# Substitutions in a minibinder against a DUF5071 domain-containing protein

The target is a DUF5071 domain-containing protein from Bacteroidota; the sequence used may be a single domain of it.

Target sequence: MNLQDLVPKEKGDDQNIRKLKKLSFEEIQPIIPNLLMWLQDINWPIATDVADVLEPFSDKLTPYLMEIFKTKDGMWKYWILTIYGRETRDEIFLKEITRIATIPTRDEVECEVDLEAQAILNGDYK

Starting binder sequence: MKRRKLTEEEAEEVRELHGEAVNKIEDSVPMNPQDPAFRELYRDIFKALLKLVREGKEKEIEPEINKILKKHGLDIDIKLKKLQ

Structure prediction before any mutation:
């Protein structure tokens, strides 16, 4: 079975979620970027399932999350902060949150990613 | 009025309005929601909702969304049940 075949193919495709939940980090790692794309809109039916699949690995996602912050997709960045940024202790992620809070890009301002980053740093979610 | 962080209630309203708008668009135009063109449309709607909800301009939400739809080449108008 090709690992890529486990990635949801449409917004309601939950057929492989149970198999995805059984994978170790090392097994799931090659498809993490494709899984994270399903978090671009939290209102998609599959988004909660994908977040649940990745939740055990939250502390190991930082390299993949940093690639998202290089894009111009402020809505994706906003959801990533709400899911993974509020409780992070990862030094690299916190440095990026600090950058967003202080030197936000245009897409980050327009989607209020900077305000979410500021709230995280202010301790609003602790 | 300066740009302030939405309250949790306001953020939930944005999330619900955005989701309703997306659902109605996808009911009218069955396409892959990860298509880059739809991603840009949904981001434009999200940005507008953040601004209008923060400013308390609920009456402007439907007209602005329908303006955004026309800007993106969609000849549809949506009505948001949550605003009625």
């Amino acid at each position: 079975m090709n690992l890529q075949d486990l990635v949801p193919k449409e917004k309601g495709d939950d057929q492989n979620i149970r198999k995805l939940k059984k994978l170790s980090f090392e097994e799931i790692q090659p498809i993490i970027p494709n899984l994270l794309m399903w978090l671009q809109d939290i209102n998609w039916p599959i988004a909660t399932d994908v977040a649940d699949v990745l939740e055990p690995f939250s502390d190991k996602l930082t390299p993949y999350l940093m690639e998202i912050f290089k894009t111009k997709d402020g809505m994706w960045k906003y959801w990533i902060l709400t899911i993974y940024g509020r409780e992070t202790r990862d030094e690299i992620f916190l440095k990026e949150i600090t950058r967003i809070a202080t030197i936000p890009t245009r897409d980050e301002v327009e989607c209020e990613v900077d305000l979410e980053a500021q709230a995280i740093l202010n301790g609003d979610y602790k | 009025m300066k740009r302030r962080k939405l309250t949790e209630e306001e953020a939930e309203e944005v999330r619900e309005l955005h989701g309703e708008a997306v659902n109605k668009i996808e009911d009218s135009v069955p396409m892959n929601p990860q298509d880059p063109a739809f991603r840009e449309l949904y981001r434009d709607i999200f940005k507008a909702l953040l601004k209008l909800v923060r400013e308390g301009k609920e009456k402007e939400i439907e007209p602005e969304i329908n303006k955004i739809l026309k800007k993106h080449g969609l000849d549809i108008d949506i009505k948001l049940k949550k605003l009625q």

Structures and changes in binding alike are computed with a structure prediction model; none has been measured in the laboratory.

## Helix 2 of the binder and the target's acidic stretch

Here is the call for R43I/L50R, a double substitution on helix 2 of the binder: predicted binding is up against the starting design. Arg43 lies against the target's Asp73 and Met75 and forms a salt bridge with Asp73; Ile43 gives up that charge pair and only grazes Asp73, Met75 and Cys111. Leu50 rests on the target's Cys111 and Glu112, whereas Arg50 forms a salt bridge with Glu112 and both contacts and hydrogen-bonds Tyr78. One charge pair is lost and another gained, so the contacts do not show which substitution matters more. This candidate becomes the best design so far.

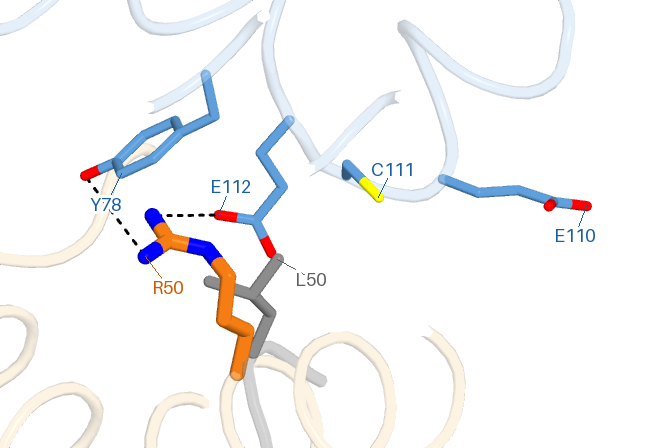
Close-up of L50R near target residues Tyr78, Glu110, Cys111 and Glu112, with the old side chain in gray, the new one in orange and the target's residues in blue. Here and below, any dashes link polar atoms that lie close in one sampled model; the text goes by what most predictions agree on, which may be fewer bonds.

F46M vs. the best design so far, in predicted binding: advantage to the best design so far, which is kept. Phe46, on helix 2 of the binder, sits among the target's Met75, Tyr78, Trp79 and Cys111, and Met46 keeps only the contact with Met75. Nearby, the binder's Lys47 loses its contact with Cys111, and Arg50 exchanges its contact and hydrogen bond with Tyr78 for a hydrogen bond to the backbone of Cys111. The binder's Gln34 gains a contact with Trp44, which evidently does not compensate. A likely reason is that the flexible methionine fills this largely hydrophobic, aromatic site less well than a phenyl ring.

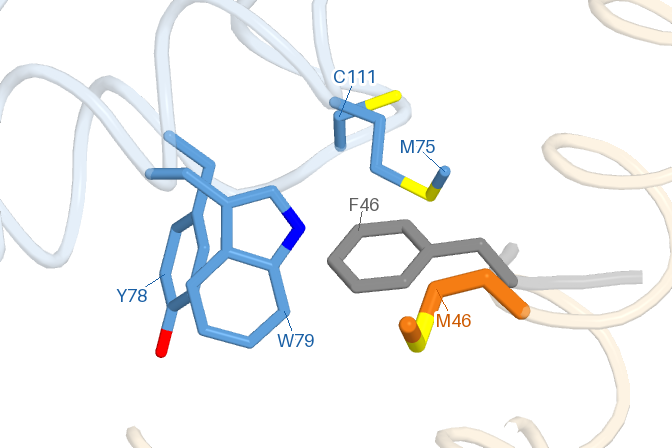
Close-up of F46M beside target residues Met75, Tyr78, Trp79 and Cys111.

When L6F/R54E is introduced, the complex with the target is predicted to be much weaker, and the best design so far stands. Position 6 is in the binder's N-terminal loop, position 54 on helix 2, and both face the target's Glu112. Leu6 only grazes that residue, while Phe6 lies against it. Arg54 forms a salt bridge with Glu112; Glu54 places a second negative charge beside it. The binder's Arg50 also loses its contact and hydrogen bond with Tyr78. Repulsion between the two glutamates probably contributes, although the pair does not isolate either substitution.

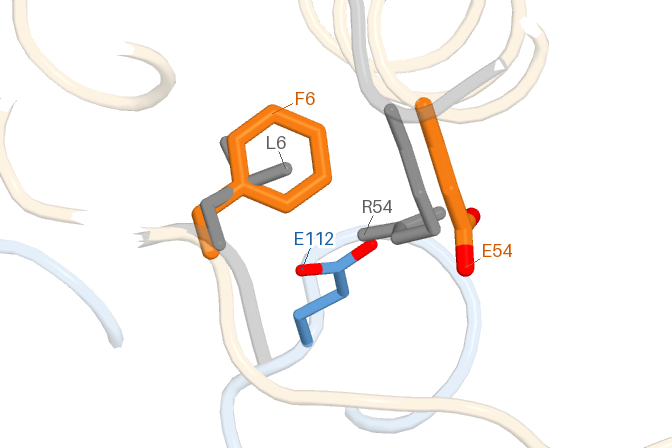
Close-up of R54E and L6F around target residue Glu112.

R39Y/R50Y, again on helix 2, is worth a look because it is predicted to impair binding to the target by a wide margin; it is not carried forward. Tyr39 keeps the hydrogen bond to the backbone of the target's Gln40 and gains contacts with Asp73 and Met75, but a hydrogen bond to Asp73 replaces the salt bridge made by Arg39. Tyr50 keeps its contacts with Tyr78 and Glu112, also without the salt bridge to Glu112. Elsewhere the binder gains a salt bridge from Arg3 to Glu112, a hydrogen bond from Glu8 to Tyr125 and a contact between Pro33 and Lys11, while Lys5 moves away from the target's Arg86. Losing the positive charge opposite Asp73 is a plausible cause, but two positions changed at once.

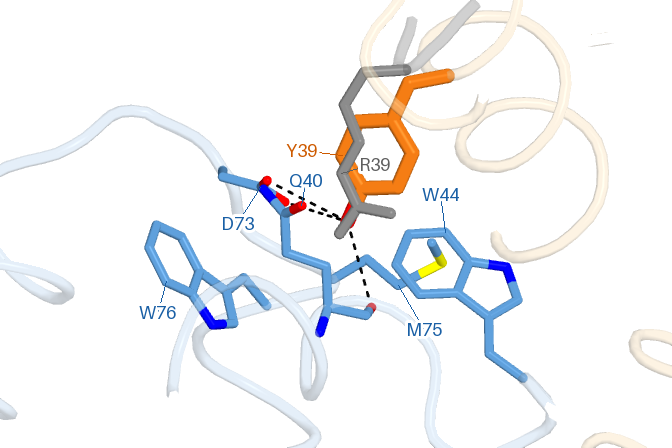
Close-up of R39Y near target residues Gln40, Trp44, Asp73 and Met75.

## The loop at position 34 and the binder's N-terminus

Here is the call for Q34F, in the loop before helix 2 of the binder: predicted binding is up. In the best design so far, Gln34 has no steady contact with the target. Phe34 lies against the target's Met37, Trp38, Gln40 and Trp44. The likely reason is that an aromatic, hydrophobic side chain suits a surface rich in tryptophan and methionine better than a polar amide. Q34F is carried forward, and the candidates that follow are built on it.

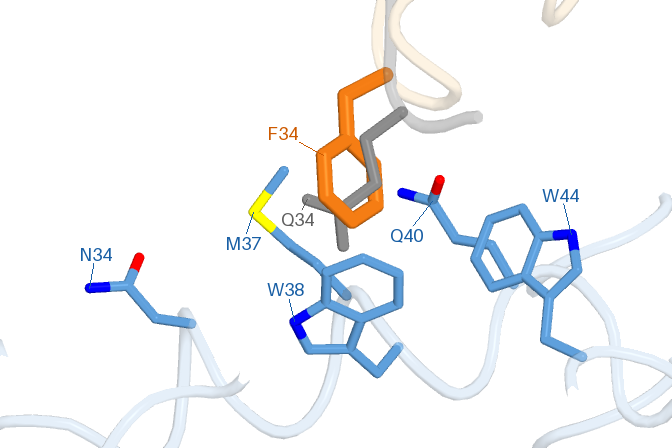
Close-up of Q34F beside target residues Met37, Trp38, Gln40 and Trp44.

K5E/R50Q vs. the best design so far, in predicted binding: advantage to the best design so far, which remains in place. Lys5, in the N-terminal loop of the binder, forms a salt bridge with the target's Glu116, lies against Glu116 and Ala119, and hydrogen-bonds Tyr125, though it also sits close to the positively charged Arg86. Glu5 keeps the hydrogen bond to Tyr125 but now stands near two acids, Glu116 and Asp124. On helix 2, Gln50 hydrogen-bonds the backbone of Cys111 and still touches Glu112, without Arg50's salt bridge or its contacts with Tyr78. The new negative charge at position 5 is the likelier problem, though this pair cannot prove it.

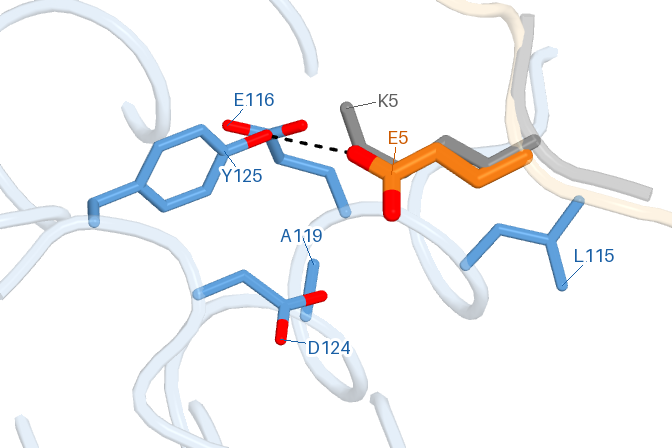
Close-up of K5E near target residues Leu115, Glu116, Asp124 and Tyr125.

When R15E/F34M is introduced, the complex with the target is predicted to be weaker, so the best design so far is unchanged. Arg15, on helix 1 of the binder, touches the target's Ile42 and Trp79 and hydrogen-bonds Asn43 through both its backbone and its side chain; Glu15 retains only the contact with Trp79. In the loop, Met34 still reaches Met37 and Trp38 but no longer Gln40 or Trp44. The binder's Arg50 also loses its hydrogen bond to Tyr78. Contact shrinks at both substituted positions, which fits the result without dividing the blame.

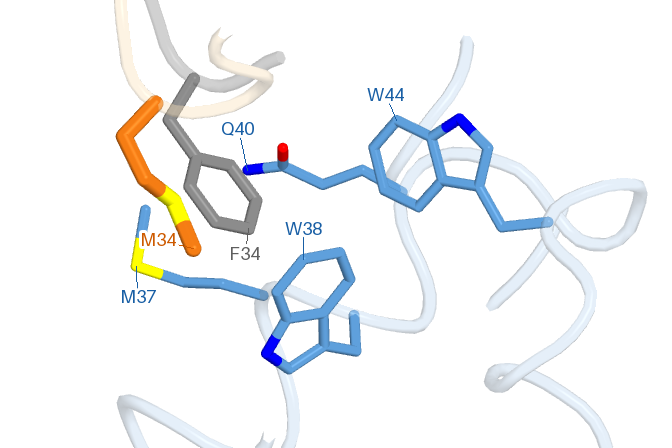
Close-up of F34M beside target residues Met37, Trp38, Gln40 and Trp44.

## Helix 1 at Lys11 and the N-terminal loop

E26R, on helix 1 of the binder, is worth a look because it is predicted to impair binding to the target; the best design so far is retained. Glu26 touches the target's Lys11 and forms a salt bridge with it. Arg26 still lies against Lys11, but the salt bridge is gone. The probable reason is simple: two positive charges now meet where opposite charges did before.

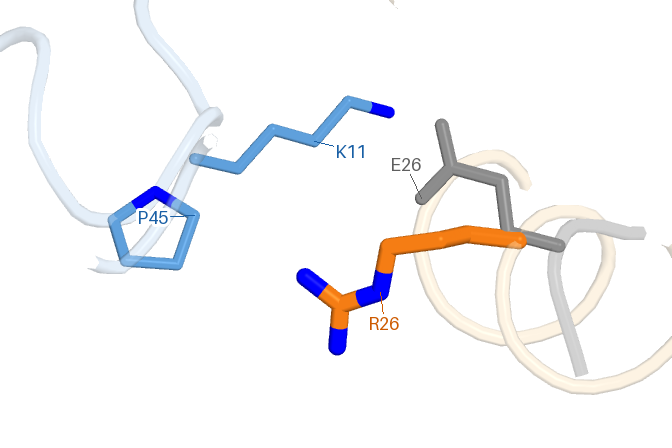
Close-up of E26R near target residues Lys11 and Pro45.

Here is the call for R4K, in the N-terminal loop of the binder: predicted binding is flat, and the best design so far stays. Arg4 and Lys4 alike only graze the target's Leu115, and both carry a positive charge. The neighboring Arg3 of the binder loses its hydrogen bond to the backbone of Val109, with no visible cost overall. A conservative exchange at a marginal contact would be expected to change little.

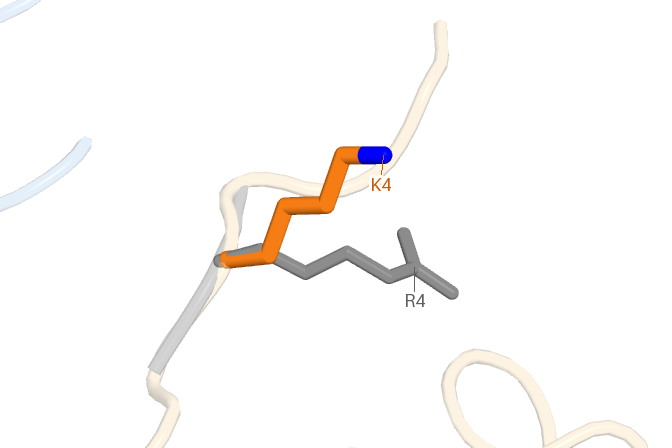
Close-up of R4K, with no target residue close enough to be drawn.

K5L vs. the best design so far, in predicted binding: a tie, so nothing is carried forward. Leu5 gives up the binder's salt bridge to Glu116 and hydrogen bond to Tyr125, together with the awkward proximity to Arg86. It lies instead against the target's Leu115 and Ala119. Hydrophobic contact may roughly offset the lost polar contacts.

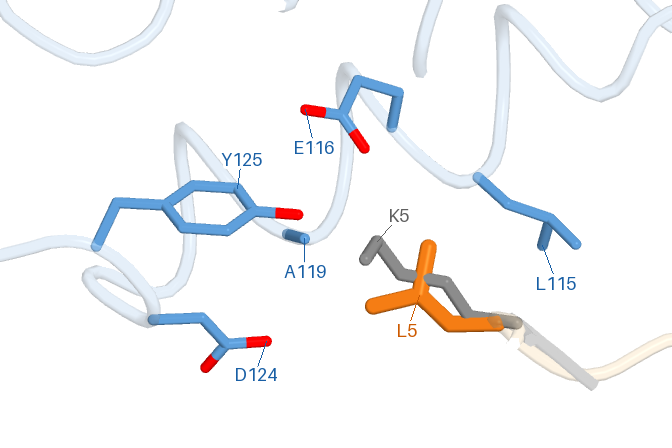
Close-up of K5L beside target residues Leu115, Glu116, Ala119 and Tyr125.

When L6Y/R39E is introduced, the complex with the target is predicted to be much weaker, and the best design so far is kept. Before the change, the binder's Leu6 grazes Glu112, while Arg39 on helix 2 lies against Gln40 and pairs with Asp73. Afterwards, neither Tyr6 nor Glu39 is placed with confidence, so their new contacts cannot be read. A negative charge at position 39, where arginine paired with an aspartate, is a reasonable suspect, but the two substitutions are not separated.

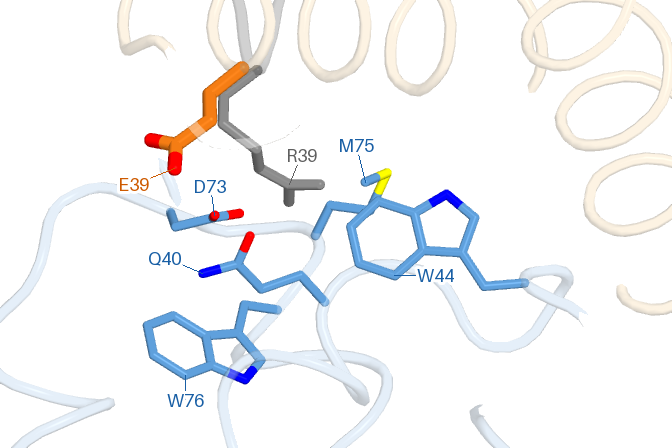
Close-up of R39E near target residues Gln40, Trp44, Asp73 and Met75.

R3I/E26W is worth a look because it is predicted to impair binding to the target; the best design so far holds. In the N-terminal loop of the binder, Arg3 hydrogen-bonds the backbone of Val109, forms a salt bridge with Asp114 and touches Leu115. Ile3 touches only Glu112 and Leu115. On helix 1, Trp26 loses Glu26's salt bridge to Lys11 but reaches Trp38 and Trp44 as well as Lys11, and the binder's Asp27 takes over the pairing with Lys11. Lys5 gains a contact with Leu115 and moves away from Arg86. The unreplaced charge pair at Asp114 may explain the loss, though the combination leaves this open.

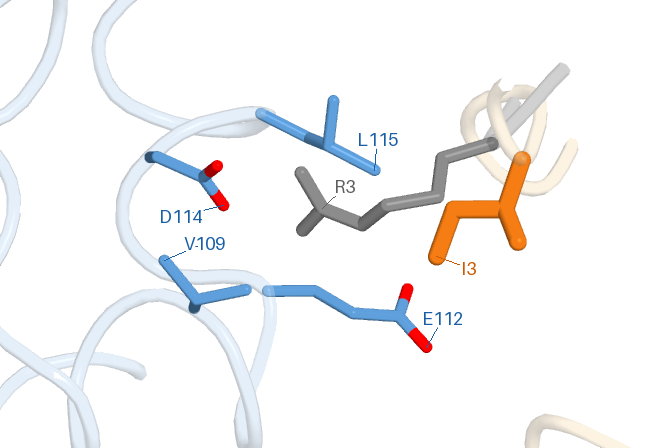
Close-up of R3I near target residues Val109, Glu112, Asp114 and Leu115.

## Helix 2 between Asp73 and Glu110

Here is the call for R39M, on helix 2 of the binder: predicted binding is down, and the best design so far stays. Met39 keeps the contact with the target's Gln40 and adds one with Trp44, but it cannot form Arg39's salt bridge with Asp73. With only this position changed, the lost charge pair is the likely reason.

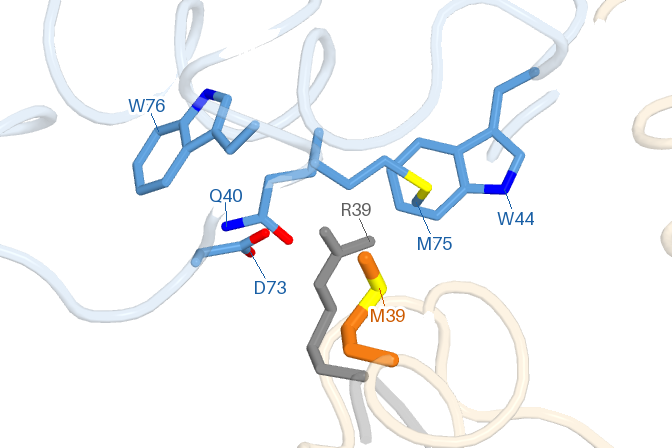
Close-up of R39M near target residues Gln40, Trp44, Asp73 and Met75.

Y42E/K47R vs. the best design so far, in predicted binding: advantage to the variant, which becomes the best design so far. Tyr42, on helix 2 of the binder, only grazes the target's Lys11 and Met75. Glu42 hydrogen-bonds Trp44 and lies against Asp41, despite the like charge there. Arg47 preserves Lys47's salt bridge and contact with Glu110 but drops the contact with Cys111. The hydrogen bond to Trp44 is the clearest gain, yet the pair does not show which substitution is responsible.

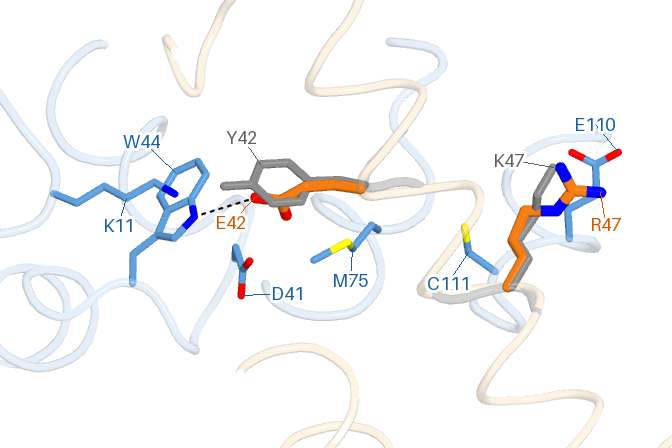
Close-up of Y42E and K47R near target residues Asp41, Trp44, Glu110 and Cys111.

## Helix 1 at Asn43 and helix 2 at position 50

When G19L is introduced, the complex with the target is predicted to be no different, and the best design so far is retained. Gly19, on helix 1 of the binder, grazes the target's Asn43, and Leu19 lies firmly against it. In exchange, the binder's Arg15 loses its contact with Ile42 and its side chain's hydrogen bond to Asn43, while Lys5 shifts its contact from Glu116 to Leu115. The gain and the losses probably cancel.

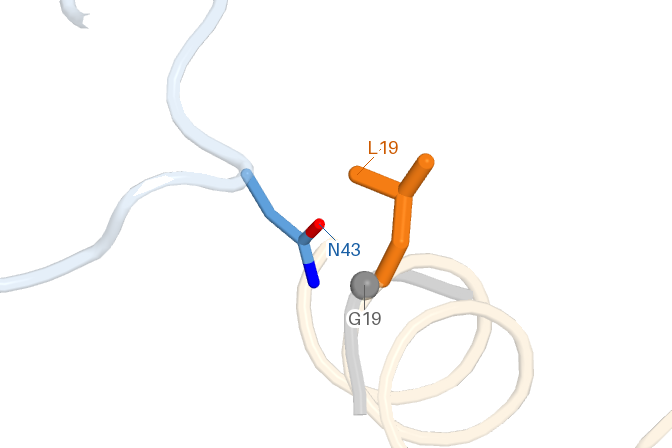
Close-up of G19L beside target residue Asn43.

R50Y, on helix 2 of the binder, is worth a look because it is not predicted to move binding to the target; the best design so far stays. Tyr50 keeps the hydrogen bond to Tyr78 and the contacts with Tyr78 and Glu112, losing only the salt bridge to Glu112. The binder's Arg3 now pairs with Glu112, which may compensate, and Lys5 touches Leu115 and leaves Arg86. Since R50Y alone costs nothing visible here, R39Y probably accounts for much of the earlier loss of R39Y/R50Y, although the surrounding design differs.

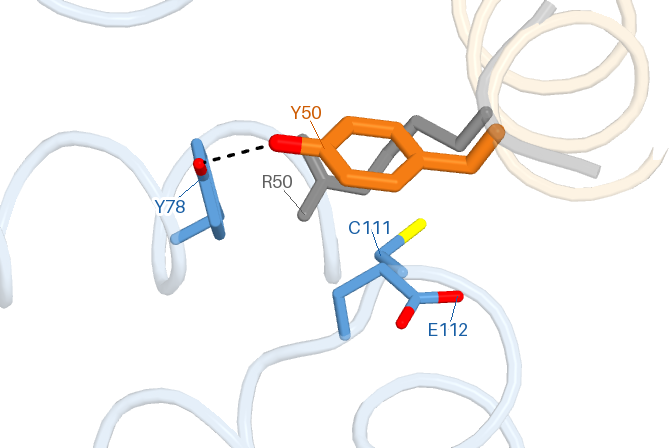
Close-up of R50Y near target residues Tyr78, Cys111 and Glu112.

Here is the call for R50A, at the same position: predicted binding is flat, and the best design so far is unchanged. Ala50 touches only Glu112, so the salt bridge and every contact with Tyr78 disappear. Arg3 again pairs with Glu112, and Lys5 again moves from Arg86 to Leu115. The binder's other arginines near Glu112 may make the one at position 50 dispensable.

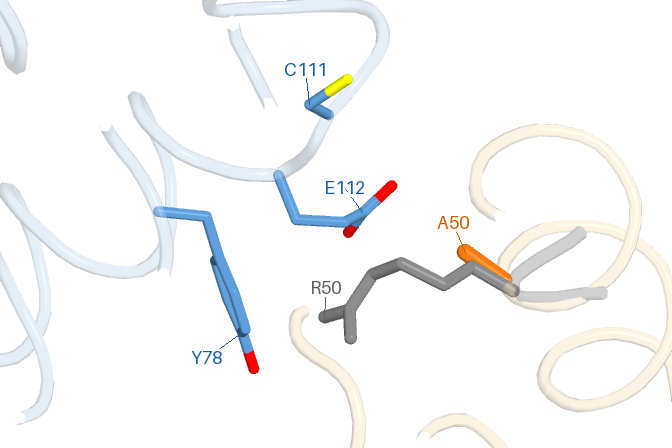
Close-up of R50A near target residues Tyr78, Cys111 and Glu112.

## The resulting design

The best design overall is the one that carries R43I, L50R, Q34F, Y42E and K47R. Its binding is predicted to be much stronger than that of the starting design, and its modelled interface is confident.

Final binder sequence: MKRRKLTEEEAEEVRELHGEAVNKIEDSVPMNPFDPAFRELEIDIFRALRKLVREGKEKEIEPEINKILKKHGLDIDIKLKKLQ

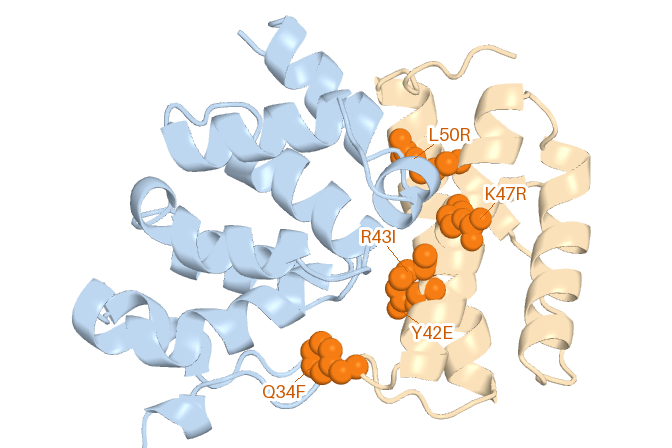
The whole final complex, with the target in pale blue, the binder in pale orange and the side chains that differ from the start as orange spheres.

## What this target wants from a binder

The predictions favor a binder that matches the target's charges around a hydrophobic center. Position 39 calls for arginine opposite Asp73: methionine alone weakens predicted binding, and tyrosine and glutamate each appear in much weaker pairs. Position 26 favors glutamate opposite Lys11, and arginine there is unfavorable.

Aromatic side chains suit two places. Phenylalanine at 34 covers Met37, Trp38, Gln40 and Trp44, and phenylalanine at 46 fills the site formed by Met75, Tyr78 and Cys111. Methionine is worse at 46; at 34 it was tried only alongside R15E.

Along the acidic stretch from Glu110 to Glu116, the predictions favor positive or neutral side chains over negative ones. Arginine at 54 and at 3 looks useful, but each was replaced only as part of a pair. Position 5 accepts lysine or leucine, while glutamate there belongs to a weaker pair. Position 50 is tolerant, with arginine, tyrosine and alanine about equal in the final design. The benefits of isoleucine at 43, glutamate at 42 and arginine at 47 remain unassigned, because each arrived with a partner.

The main things to avoid are a negative charge facing Glu112, Glu116 or Asp73, a positive charge facing Lys11, and the loss of aromatic surface at position 46.